Target sequence: MSSSDASECSSSLLESIDEAPSLRIDTLRQLARDLDVERLDAPIMQRIVGRFLDNAREAVPALMQAVAEGEWSEAAGVAHRIKGGAAHVGAVALLEAGRAVERGVEDERFDQVRHVAAALPELLARADAQLREAVGPLPE

Starting nanobody (VHH) sequence: QVQLQESGGGLVQAGGSLRLSCAASGSTFDINIMGWYRQAPGKQREFVAISVFGGTIYAGSVKGRFTISRDNAKNTVYLQMNSLEPEDTAVYYCNVLNGSGHYWGQGTQVTVSA

This is the structural model for those sequences.
């Protein structure tokens, strides 16, 4: 049924992303426990979140460039990195977007991939704001 | 599953250097966070250094003296420890977080004599 799934409108990928919460706080709490820290606002949590956001700020434009150039294998690779990082910090909307790009490339649904890629800057801005609210000020 | 094997510990004089290695095997394709922790006798385990999201984070007590590095081709993380002090004496543990879990090595003893 992959052919019929590929012919569905691009809104199905975007609807999944729009319905996902921006941040899953329990994921951040589990990360803190895994690192033996008691509070989400501990400096190590702030630095880890800061590194995630720095990485994502570089990855989002790289993904958008790859999509614009039709470099689909590269786009899926960058999306995989965004998905992996987002999973660790609970950035669910970015995680779902990365998953959608990977699946869209695999299924050759490139117009839907373009629509997801175009949404990434807003999704990153939302994740940035919510992560800062959860862990406090980020180091430079 | 990820399996971790540390090596490189030992006895060294204050001011000396050691290099720890931690080789990861198993399901390693999605490892995003690798690091080093240590536990001295009678103390809680503490963070030393983490390789995370294309960057590094160090505990304040080791910054400038210790360097973490990663060889993705070998799935190996290293801790170069310079200017060692007696207070660095501890069991050093490798740690890996991936999408499915949190994994620890068996530890390697580092002893710094005055």

The target was a histidine-containing phosphotransfer (HPt) domain-containing protein from Salinibacter ruber. Its largely helical site combined nonpolar residues (L31, L35, I44, I48, F52, V89) and the glycines G84 and G85 with acidic D34 and D36, basic R47 and R51, and polar N55 and H88. Numbering is sequential along each chain and follows no antibody scheme. All structures and effects on binding were computed, and none has been tested experimentally.

In the starting model, the binder's CDR2 residues V52, F53 and I57 together lay against target R47, I48, R51, F52, G85, H88 and V89. From the framework, Y37 met target L35, F47 met target I44, and R45 formed a salt bridge with target D36, while K63 sat near the like charge of target R47. N32 in CDR1 hydrogen-bonded to target H88, and H102 in CDR3 to the backbone of target D34.

## Step 1: F53W

With F53W in CDR2, the binder was predicted to bind much more weakly than the starting design. The phenylalanine had nestled among target R51, F52, G85, H88 and V89, whereas the variant could not be placed reliably. Glycine leaves a hollow on a helix surface that can receive a ring, and the larger indole may not have fitted there.

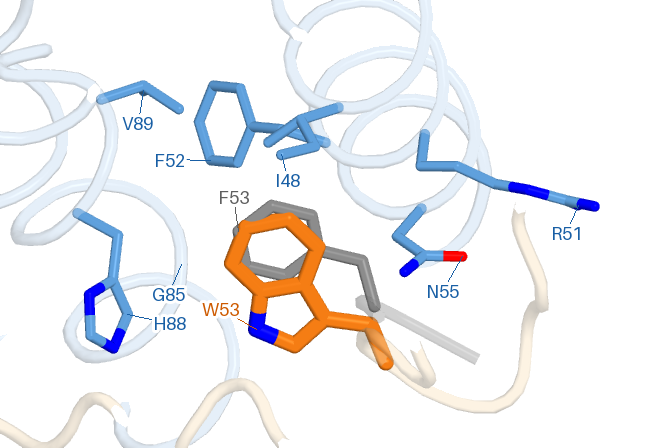
Binder F53W with target R51, F52, G85, H88 and V89, showing the old side chain in gray, the new in orange and target residues in blue. These views use one predicted model apiece and draw its polar contacts as dashes; the discussion ignores those that don't recur across predictions.

## Step 2: I57Q

The CDR2 substitution I57Q sent computed binding sharply down. Isoleucine had rested against target R47 and I48, and no dependable arrangement emerged with glutamine. A polar amide was probably a poor partner for target I48 and the hydrocarbon stem of the arginine.

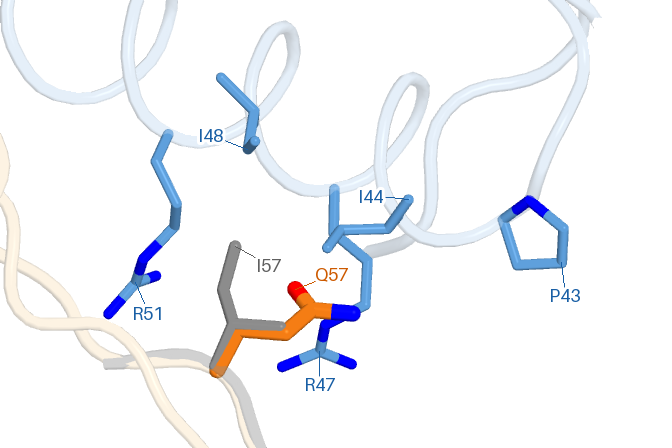
Binder I57Q, overlaid on the earlier pose, beside target I44, R47, I48 and R51.

## Step 3: F53Y

F53Y was predicted to be strongly deleterious. It added only a hydroxyl to the CDR2 ring lying against target F52, G85 and V89, yet the binder's placement became uncertain. As with tryptophan, there may have been no room for extra atoms, and burying a hydroxyl without a partner is also costly.

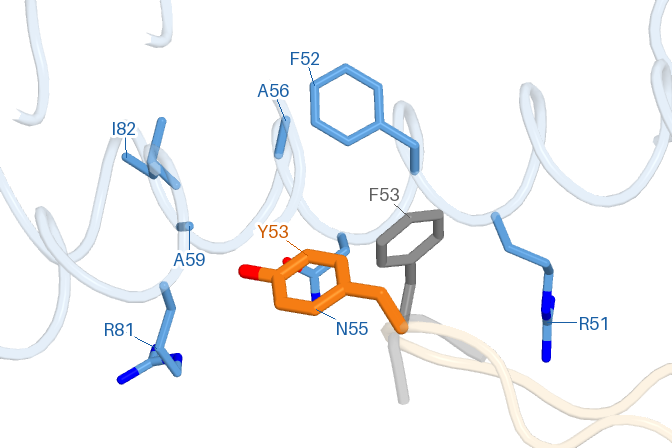
Binder F53Y, overlaid on the earlier pose, with nearby target residues including R51, F52 and N55.

## Step 4: T56K, L97F, N98D

Computed binding went down when T56K in CDR2 was combined with L97F and N98D in CDR3. The original residues had been marginal: T56 grazed target R47, L97 grazed target L31, D34 and H88, and N98 just reached target H88. The new complex was too uncertain to interpret. A lysine near arginine or the bulk of the new ring could have contributed, but the effects were not separated.

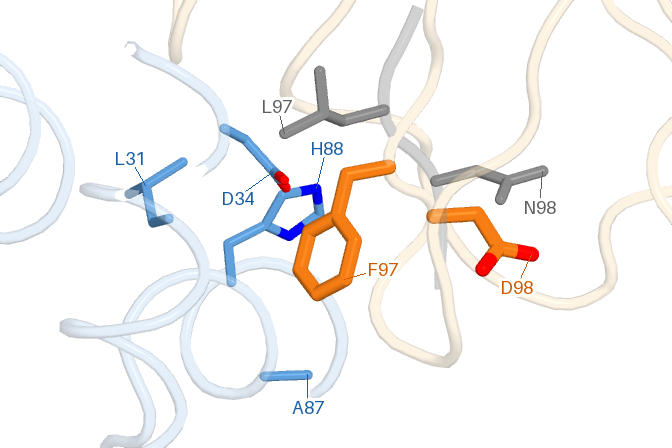
Binder L97F and N98D near target L31, D34, A87 and H88.

## Step 5: I57V

The I57V variant was predicted to bind far more weakly. Valine kept the branching and nonpolar character of this CDR2 residue but lacked a methyl group, and the model gave no clear binding geometry. Together with the glutamine result, this suggested that contact with target R47 and I48 required sufficient reach as well as hydrophobicity.

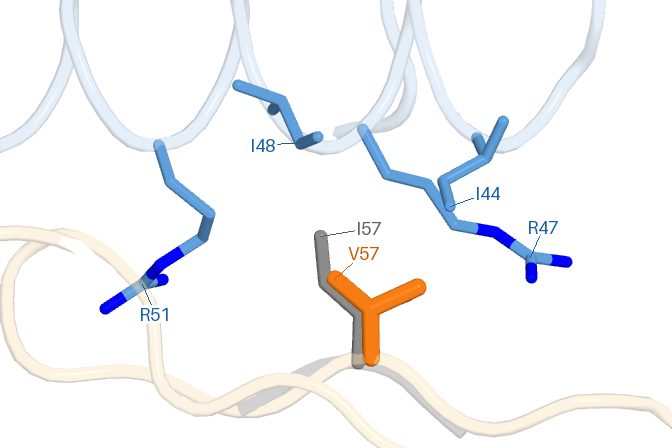
Binder I57V facing target I44, R47, I48 and R51.

## Step 6: N32E, I33L, G55K

N32E and I33L in CDR1, made with G55K in CDR2, lowered computed binding greatly. Binder N32 had hydrogen-bonded to target H88, I33 had brushed target L31 and H88, and G55 had lain at the edge of target R51. The variant had no trustworthy placement. Repulsion between the new lysine and that arginine was one possibility, although no single substitution could be blamed.

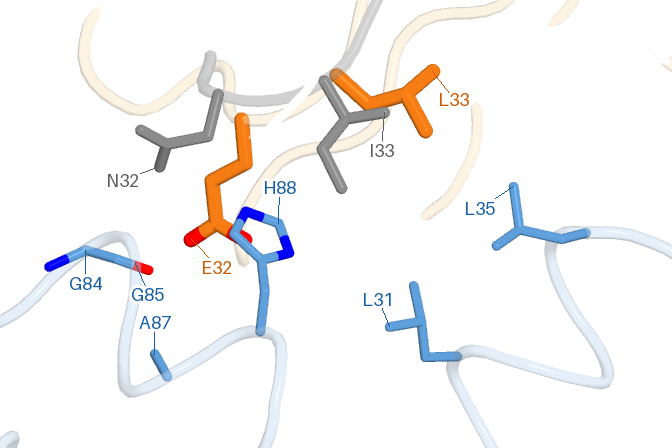
Binder N32E and I33L, overlaid on the earlier pose, near target L31, L35, G84 and H88.

## Step 7: V52L

V52L in CDR2 was predicted to be highly deleterious. Valine had sat against target R51, and with leucine the complex was poorly defined. Leucine is longer and branches farther from the backbone, so it may have crowded the interface or disturbed the neighboring binder F53.

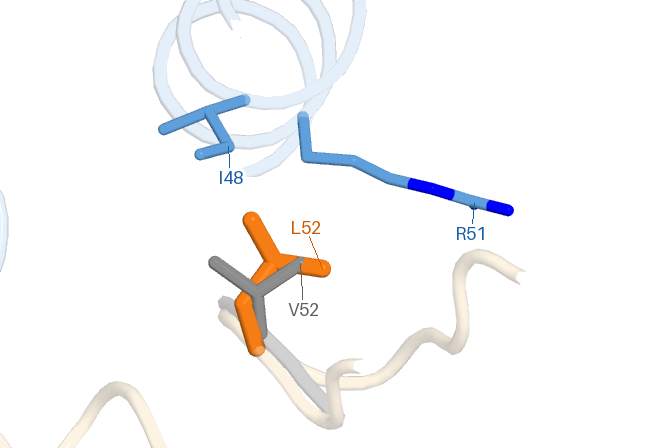
Binder V52L next to target I48 and R51.

## Step 8: N98D

With N98D alone, the binder was predicted to bind more tightly, and this variant replaced the starting design as the running best. The CDR3 asparagine had only skimmed target H88, and the aspartate made no persistent target contact, although binder I50 now met target I44. The local contacts did not explain the gain. The result did suggest that the loss in step 4 involved T56K, L97F or both.

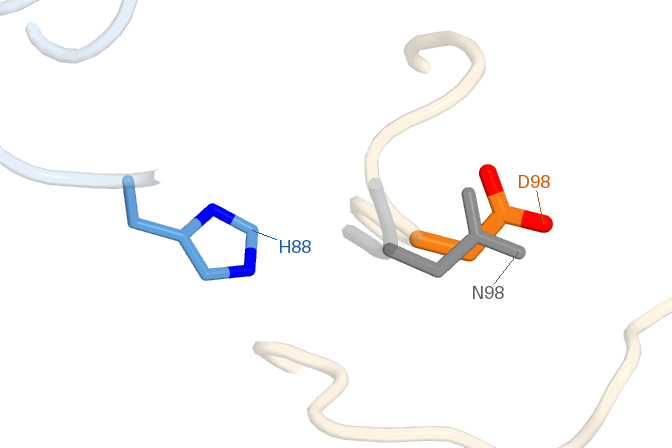
Binder N98D shown with target H88.

## Step 9: I57L

On the N98D background, I57L reduced computed binding. Isoleucine in the running best contacted target R47, I48 and R51. Leucine kept the first two but lost R51, and binder F53 also parted from target V89. Since these side chains are isomers, shape appeared to matter here in addition to size and hydrophobicity.

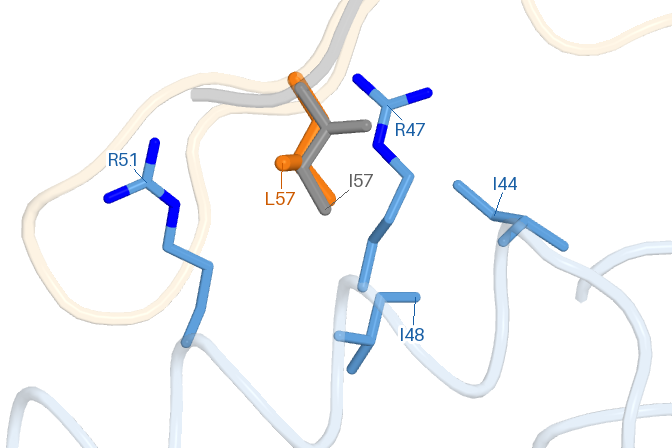
Binder I57L alongside target I44, R47, I48 and R51.

## Step 10: I31N, I57Y, H102D

A variant carrying I31N, I57Y and H102D, one in each CDR, was predicted to bind much more weakly. Previously, the I31 backbone had hydrogen-bonded to target H88, I57 had covered target R47, I48 and R51, and H102 had bonded to the backbone of target D34. No reliable complex was obtained. Tyrosine may have been too bulky and aspartate may have repelled target D34, but neither was tested alone.

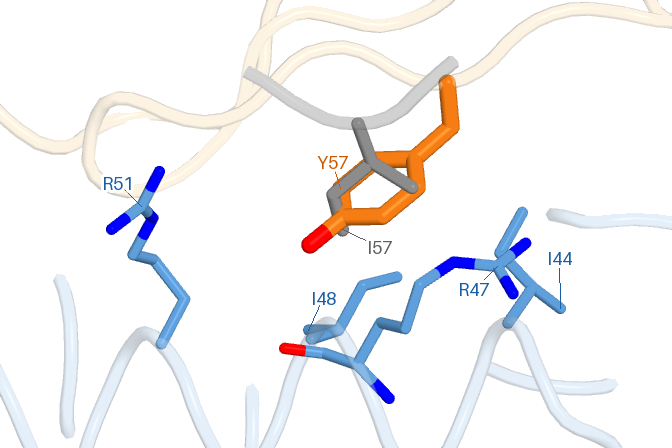
Binder I57Y with target I44, R47, I48 and R51.

## Step 11: G54N

G54N in CDR2 was predicted to be deleterious. Glycine had made only glancing contact with target R51. Asparagine formed a hydrogen bond to target N55, and the backbone of binder T56 gained one to target R51, but binder F53 lost its contact with target V89. As in step 9, a less well seated F53 may have contributed, here outweighing the new polar contacts.

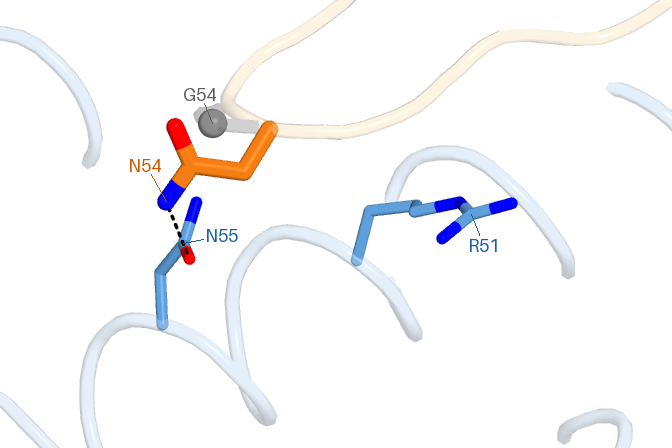
Binder G54N beside target R51 and N55.

## Step 12: I50L

Computed binding went up with I50L in CDR2, which joined N98D in the running best. Isoleucine had contacted target I44, whereas leucine reached both I44 and I48, while binder V52 lost contact with target R51. The different branching probably covered this nonpolar helix face more effectively.

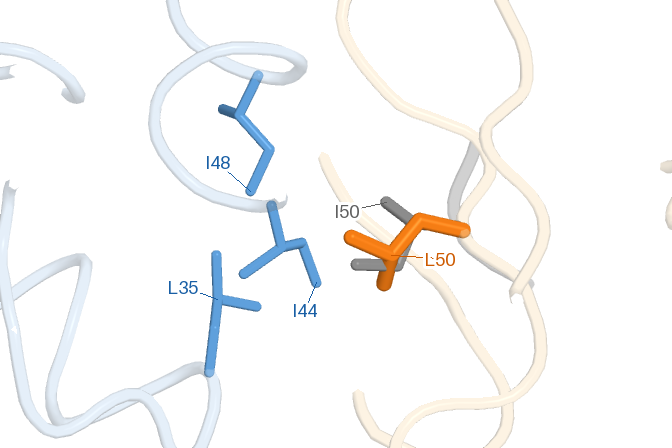
Binder I50L near target L35, I44 and I48.

## Step 13: N32D

N32D in CDR1 was predicted to be neutral and was not retained. Asparagine in the running best lay against target H88, and aspartate added a hydrogen bond to that contact. Binder L50 also reached target L35, and the F53 backbone bonded to target R51. The cost of stripping water from a carboxylate may have offset these additions.

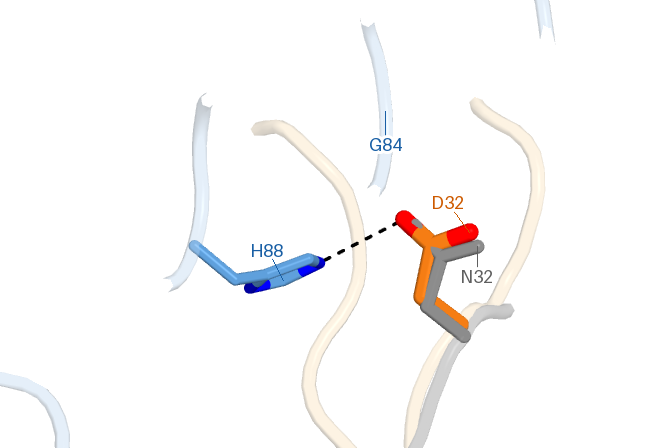
Binder N32D with target G84 and H88.

## Step 14: V52N, F53Y, L97Y

Combining V52N and F53Y in CDR2 with L97Y in CDR3 caused a large fall in computed binding. V52 had contacted target I48, L97 had contacted target D34, and F53 had occupied its niche around target F52, G85 and V89. The variant's position was unresolved. F53Y might have sufficed, given step 3, so little could be inferred about the other two substitutions.

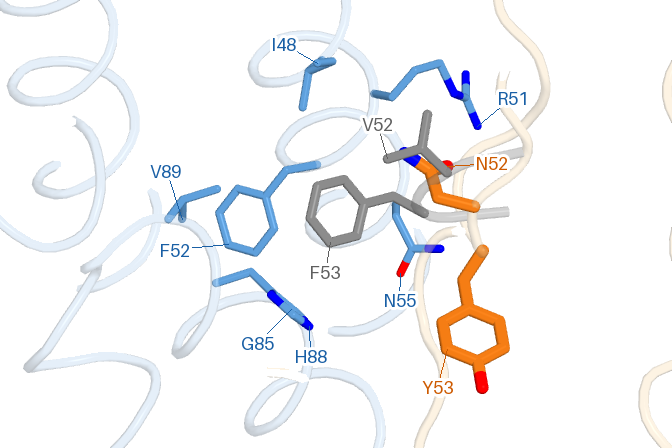
Binder V52N and F53Y, overlaid on the earlier pose, among target I48, R51, F52, G85, H88 and V89.

## Step 15: D30S, V52I, S100P

D30S in CDR1, V52I in CDR2 and S100P in CDR3 were jointly predicted to be beneficial, and all entered the running best. Position 30 gave up a hydrogen bond to target H80, position 52 stayed against target I48, and position 100 had no lasting target contact before or after. Binder L97 gained packing against target H88 as binder N32 lost it.

Isoleucine, unlike the leucine of step 7, adds bulk while keeping valine's branching near the backbone, which may have suited position 52. Proline may also have stiffened CDR3. None of the three could be credited individually.

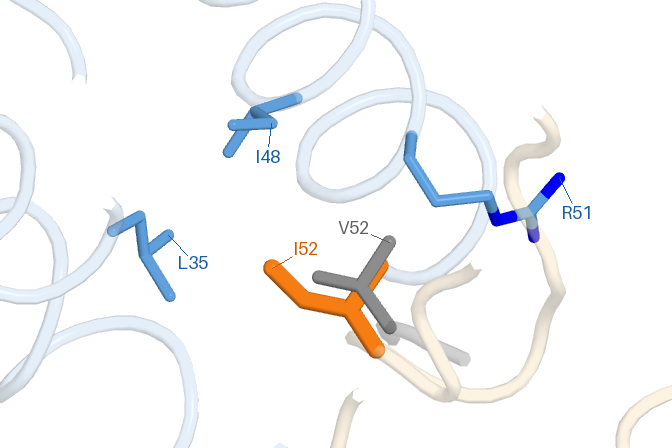
Binder V52I near target L35, I48 and R51.

## Step 16: T28V

T28V left computed binding essentially unchanged and was not carried forward. Neither side chain at this CDR1 position engaged the target consistently. Binder N32 gained a hydrogen bond to target H88, with no evident benefit.

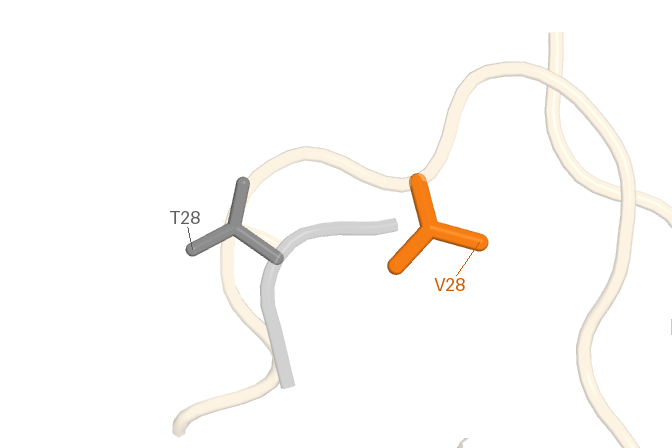
Binder T28V, with the earlier binder overlaid on the new pose and no target residue close enough to draw.

## Step 17: G55K

The binder bearing G55K alone was predicted to bind far more weakly. The CDR2 glycine had lightly contacted target R51. Lysine instead formed a salt bridge with target E58 and lay against target P61, with the binder in a different pose. The original arrangement may not have accommodated a long cationic side chain near R51, a reading also compatible with step 6.

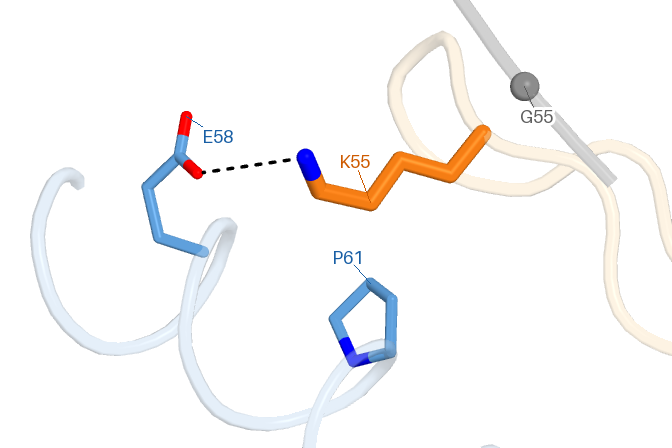
Binder G55K with target E58 and P61, the earlier binder overlaid on the new pose.

## Step 18: F29S

The predicted effect of F29S in CDR1 was neutral, and the running best stayed as it was. Neither residue maintained contact with the target. Binder N32 regained packing and a hydrogen bond with target H88, again suggesting that these contacts had little net influence.

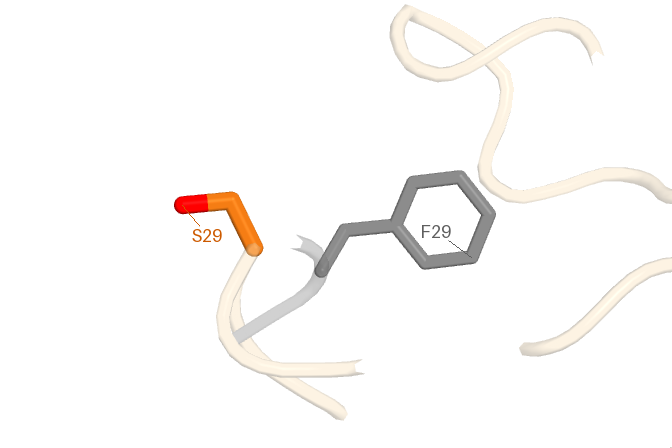
Binder F29S, with no target residue near enough to be shown.

## Final design

The overall best design came from step 15 and carried D30S, I50L, V52I, N98D and S100P. It was predicted to bind much more tightly than the starting design, and its interface was modeled with confidence.

Final sequence: QVQLQESGGGLVQAGGSLRLSCAASGSTFSINIMGWYRQAPGKQREFVALSIFGGTIYAGSVKGRFTISRDNAKNTVYLQMNSLEPEDTAVYYCNVLDGPGHYWGQGTQVTVSA

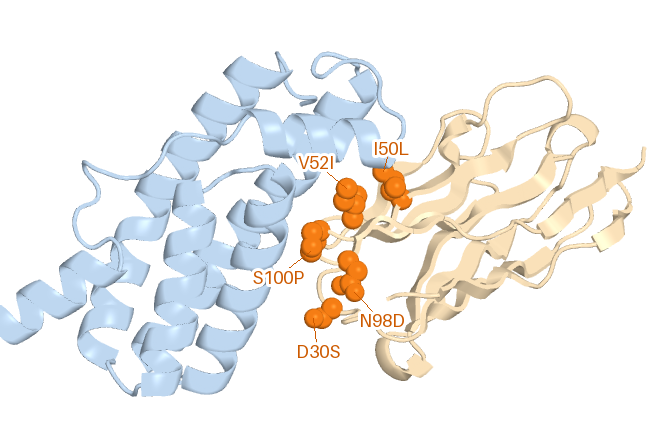
The final complex, with the target in pale blue, the binder in pale orange and side chains that differ from the start as orange spheres.

## What the predictions favored

The predictions favored a closely fitted, nonpolar CDR2. Binder position 53 called for phenylalanine against target R51, F52, G85, H88 and V89, in preference to tyrosine or tryptophan. Position 57 called for isoleucine across target R47, I48 and R51, where even valine and leucine fell short. Target I48 was further covered by leucine at binder position 50 and by valine or isoleucine at 52, the latter tested only in combination.

Around target D34, L35 and D36, the final model used mixed chemistry. Binder Y37, N95 and H102 supplied hydrogen bonds, R45 a salt bridge, and L97 and W104 packing. Elsewhere, binder F47 covered target I44, I33 met target H88, and the Y58 backbone bonded to target R47. None of these positions was varied alone, so their preferences remained less certain. Aspartate was favored at binder position 98 without a persistent contact, and the single substitutions at 28, 29 and 32 made little difference.

The predictions disfavored enlarging binder F53, reshaping I57, placing leucine at 52, and replacing G54 with asparagine or G55 with lysine. Overall, they favored preserving the snug fit of CDR2 over adding hydrogen bonds or salt bridges at its edge.